Interviewer: A lysine sits between a histidine and a phenylalanine on one strand of our target, the DUF2187 domain-containing protein from Ligilactobacillus apodemi. The binder is a nanobody, numbered sequentially along its chain.

The target sequence is MDKMEKRKVRRTEEKFEVSAEGKPYVKGTHVEFTYKRHKFTGIIEKQLRNSAIIVFDPEFADSYIALELKQRIVISYAKMKIIVA

The starting nanobody is QVQLVESGGGLVQAGDSLTLSCAASGRTDSIYRMGWFRQHPGKEREFVASIDWYNGRTYYADSVKGRFTISRDDVKNMVYLQMNSLKPEDTAVYYCAASNSGAPRPRESYVDYWGQGTQVTVSS

What kind of evidence do we have?

Designer: All structures and binding effects are computed with a model, and none is measured. Each trial is compared with the incumbent, the best design so far. The starting nanobody has no reliably predicted pose.

Interviewer: What does Asn100→Ser do in the binder's CDR3?

Designer: It is inferior by the score. Neither version settles into a dependable pose, so contacts cannot say why.

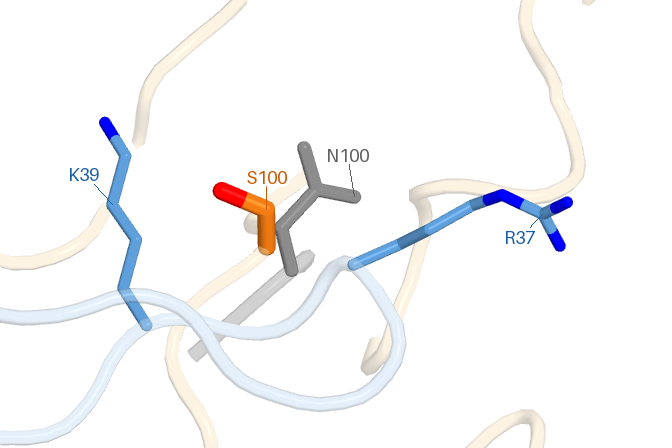
Asn100→Ser near target Arg37 and Lys39, with the old side chain gray, the new one orange and target residues blue. These views use one predicted model apiece and draw its polar contacts as dashes; the discussion ignores those that don't recur across predictions.

Interviewer: And Tyr54→Val, in CDR2?

Designer: The modelled interface improves, and this becomes the incumbent. A credible pose appears, with the smaller Val54 just grazing target His38. So light a contact hardly explains the gain.

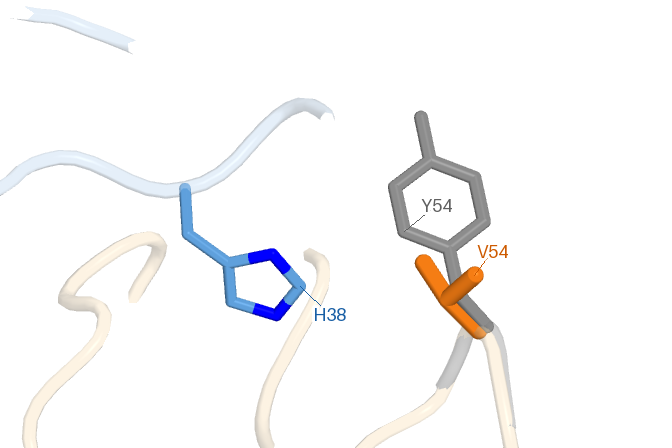
Tyr54→Val beside target His38, with the old binder laid onto the new pose.

Interviewer: What about Arg105→Leu, in CDR3?

Designer: Predicted binding is much weaker. Arg105 forms a salt bridge with Asp62 in a target loop. Leucine has no charge to offer, and the pose becomes uncertain.

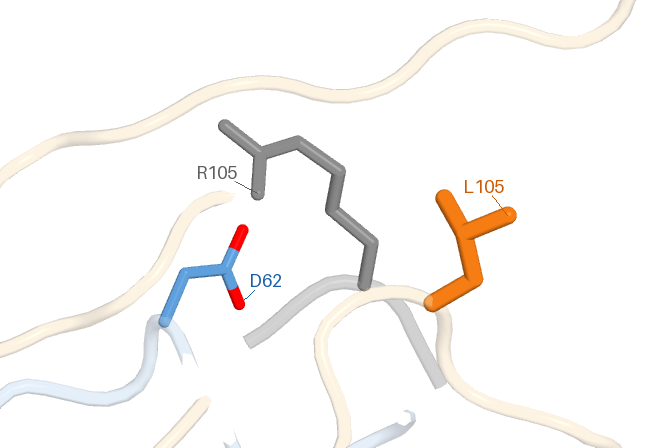
Arg105→Leu beside target Asp62.

Interviewer: And the polar alternative, Arg105→Thr?

Designer: That is predicted to be very harmful too, again leaving no dependable pose. Both replacements are shorter and neutral, which suggests this incumbent needs arginine's reach and charge at Asp62.

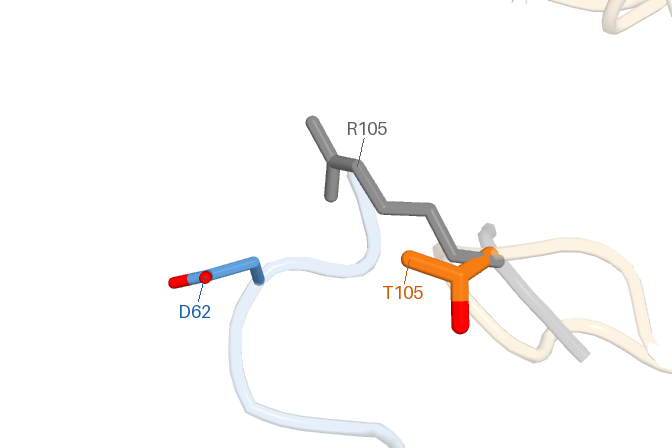
Arg105→Thr beside target Asp62.

Interviewer: How does Asp52→Glu fare in CDR2?

Designer: The modelled interface deteriorates. Asp52 brushes target His38 and Tyr64, while the longer glutamate brushes only Tyr64. Binder Asp29 gains a salt bridge to target Arg37, but binder Arg27 also nears that like charge. Binder Arg107 loses its salt bridge to Glu59, and packing on Tyr64 and Lys39 is lost.

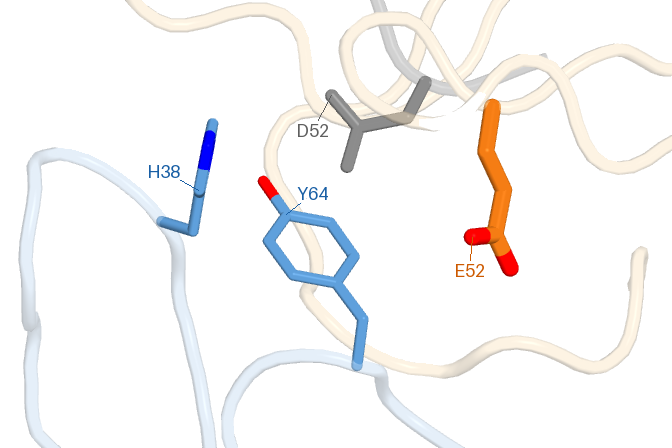
Asp52→Glu with target His38 and Tyr64.

Interviewer: What happens with Tyr32→Glu, in CDR1?

Designer: It is predicted to be harmless, with no real gain, so the incumbent stays. Glutamate keeps tyrosine's packing against target Arg37 and His38 and adds a salt bridge to Arg37, which also gains a backbone hydrogen bond from binder Asp29. Extra polar contacts need not bring a net benefit.

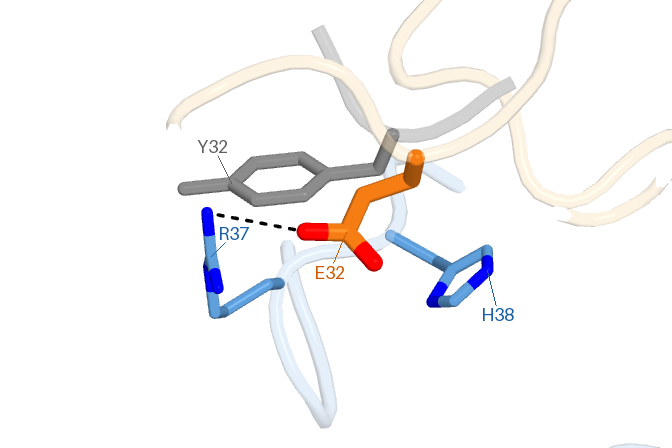
Tyr32→Glu with target Arg37 and His38.

Interviewer: And Asp52→Asn?

Designer: It is predicted to weaken binding sharply, and the pose is no longer trustworthy. Asparagine keeps the size without the charge, whereas glutamate keeps the charge with extra length. Both may matter, although Asp52's faint contacts with His38 and Tyr64 don't show why.

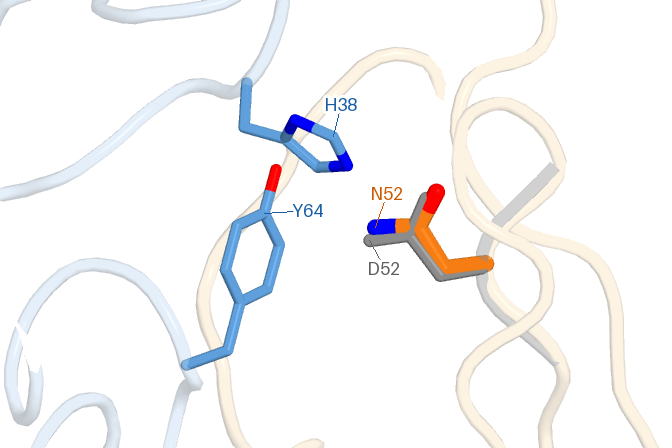
Asp52→Asn near target His38 and Tyr64, laid onto the earlier design's pose.

Interviewer: What does Pro104→Lys do in CDR3?

Designer: It is far inferior by the score. Proline rests against target Asp62 and Ser63, while lysine yields no convincing pose despite the nearby acid. The ring's rigidity probably helps shape the binder's loop.

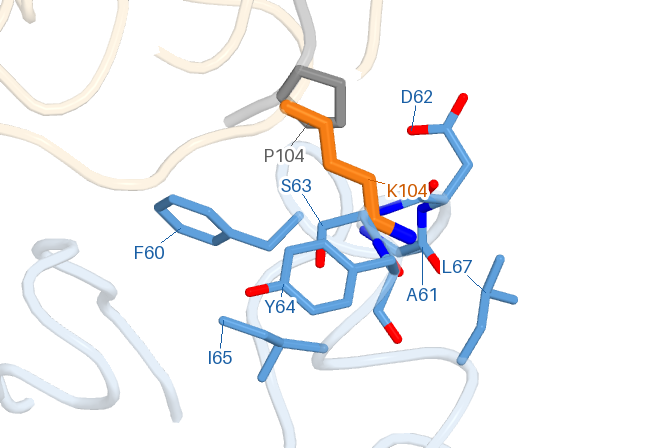
Pro104→Lys beside target residues Phe60 through Ile65 and Leu67, laid onto the earlier design's pose.

Interviewer: How about Arg33→Asn, in CDR1?

Designer: Predicted binding is weaker. Arginine skims target His38, and asparagine makes no lasting contact. Contacts form elsewhere, including an Asp29 salt bridge to target Arg37, but binder Arg57 comes off Tyr64 and Asn100 stops packing on Lys39. The effect may be indirect.

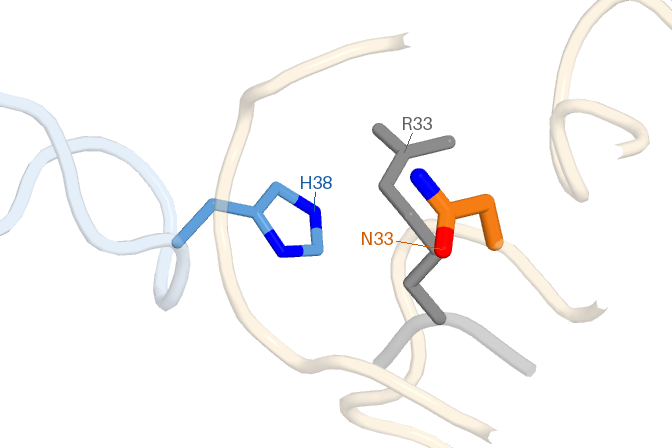
Arg33→Asn near target His38.

Interviewer: And Arg57→Leu, in CDR2?

Designer: The modelled interface is essentially unchanged, and the incumbent stays. Arginine lies against Tyr64 on a target helix, which leucine only grazes, so that packing seems dispensable.

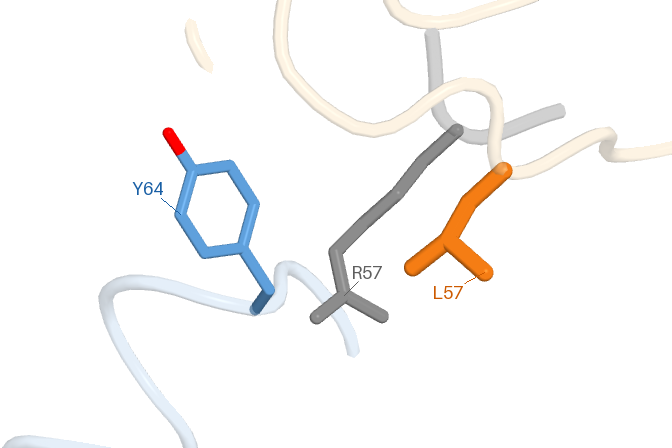
Arg57→Leu beside target Tyr64.

Interviewer: What comes of Gly102→Ala, in CDR3?

Designer: The modelled interface deteriorates badly. Gly102 makes a backbone-to-backbone hydrogen bond with target Lys39, and with alanine no reliable pose remains. Even a methyl group may crowd the strand or restrict the backbone shape required.

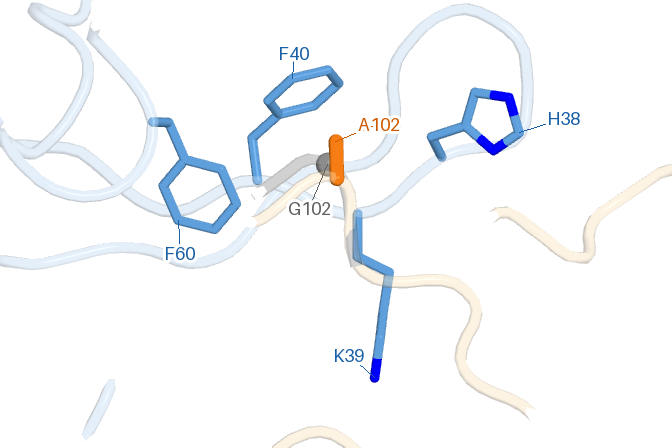
Gly102→Ala with target His38, Lys39, Phe40 and Phe60.

Interviewer: And next door, Ser101→Trp?

Designer: That is predicted to strengthen binding, giving a new incumbent. Serine only skims target His38, Lys39 and Phe60. Tryptophan spreads over the strand residues Glu32, Lys39, Phe40 and Thr41 and reaches helical Phe60, where binder Tyr110 now packs too. Its broad ring plausibly covers nonpolar surface that serine leaves exposed.

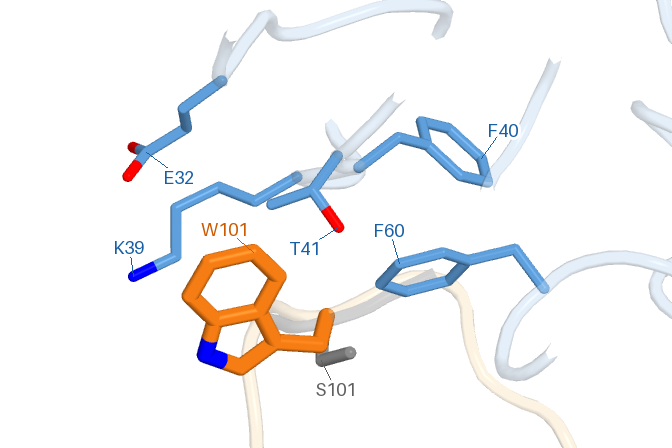
Ser101→Trp with target Glu32, Lys39, Phe40, Thr41 and Phe60.

Interviewer: What about Ala103→Phe, in the same loop?

Designer: It is predicted to be harmful. Phenylalanine packs on target Glu59 and Phe60, as alanine already does. Binder Asp29 and Ser30 gain contacts, but Tyr32 lets go of target Arg37 and Arg57 leaves Tyr64. The bulk may shift the binder without finding new partners.

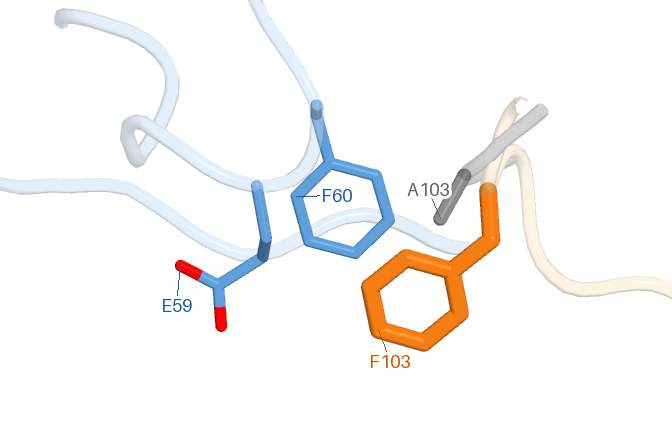
Ala103→Phe with target Glu59 and Phe60.

Interviewer: And Gly102→Pro?

Designer: Predicted binding is far weaker. Proline packs against target His38, Phe40 and Phe60, but the backbone bond to Lys39 disappears and contacts shift in CDR1 and CDR2. Proline has no backbone NH to donate. Taken with alanine, the result suggests a need for glycine's smallness or flexibility.

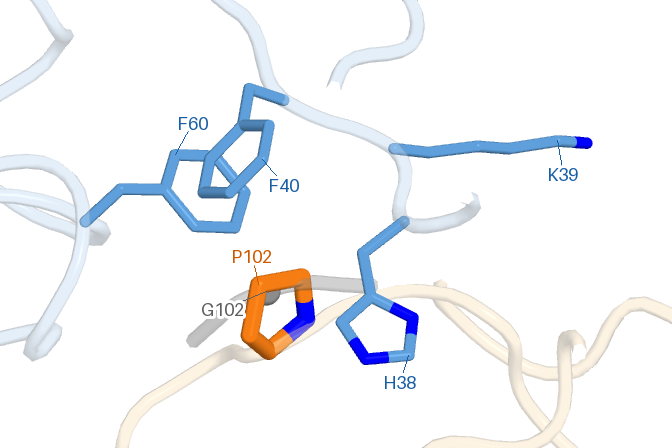
Gly102→Pro with target His38, Lys39, Phe40 and Phe60.

Interviewer: What does Val54→Tyr do?

Designer: This reversal is predicted to be helpful and becomes the incumbent. Valine packs on target His38, whereas tyrosine lies against Tyr64, and binder Asn55 leaves that ring. Binder Asp29 replaces Tyr32 against target Arg37, and the Ser30 backbone hydrogen-bonds to His38. The preference at position 54 apparently depends on context: with Trp101 in place, an aromatic partner for Tyr64 may pay off.

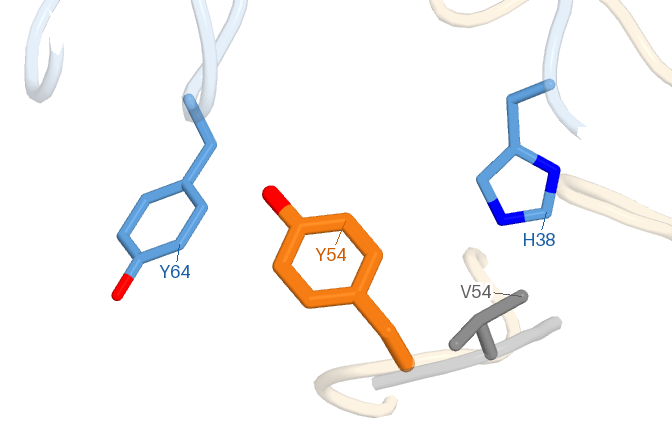
Val54→Tyr with target His38 and Tyr64.

Interviewer: And Tyr32→Leu?

Designer: It is markedly inferior by the score. Both side chains pack on target His38, and binder Asp29 loses its packing on Arg37, which hardly accounts for so large a drop. Glutamate's tolerance hints that a polar group suits this spot, though that trial has a different incumbent.

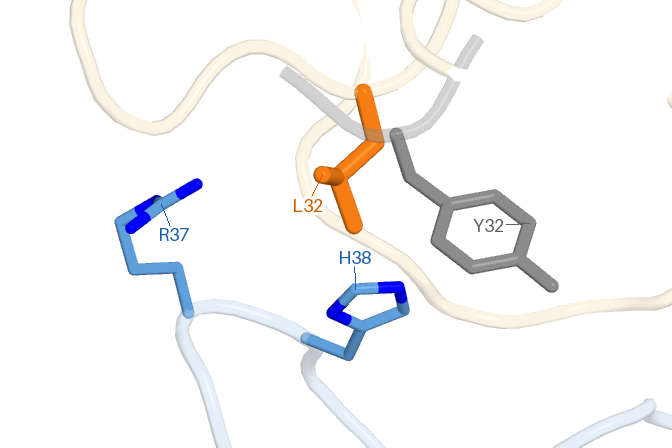
Tyr32→Leu with target Arg37 and His38.

Interviewer: Which design is best overall?

Designer: The one with Trp101 and the restored Tyr54. It differs from the start only by Ser101→Trp, yet is far superior by the score and has a confidently modelled interface.

Its sequence is QVQLVESGGGLVQAGDSLTLSCAASGRTDSIYRMGWFRQHPGKEREFVASIDWYNGRTYYADSVKGRFTISRDDVKNMVYLQMNSLKPEDTAVYYCAASNWGAPRPRESYVDYWGQGTQVTVSS

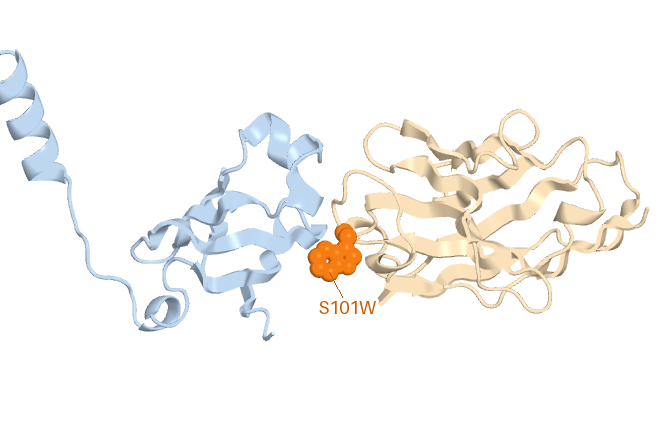
The final complex, with the target pale blue, the binder pale orange and the side chain that differs from the start as orange spheres.

Interviewer: So what does this target want from a binder?

Designer: The predictions favor a CDR3 that pairs with the target's strand, with the backbones of Asn100 and Gly102 hydrogen-bonding to Lys39 and a large aromatic at 101 reaching across to Phe60. They favor a small Ala103 against Phe60 and a rigid Pro104 against Glu59, Asp62 and Ser63. Binder Tyr110 packs on Phe60 and hydrogen-bonds to Glu59.

Around that core, the binder's acidic Asp29 and Asp112 pair with target Arg37 and Lys39, Ser30 and Tyr32 meet His38, and aromatic Tyr54 meets Tyr64. Asp52, Arg33 and Arg105 look worth keeping from earlier trials, although none is among the final contacts.

The predictions argue against replacing Gly102 or Pro104, adding bulk at 103, or putting serine at 100 or leucine at 32.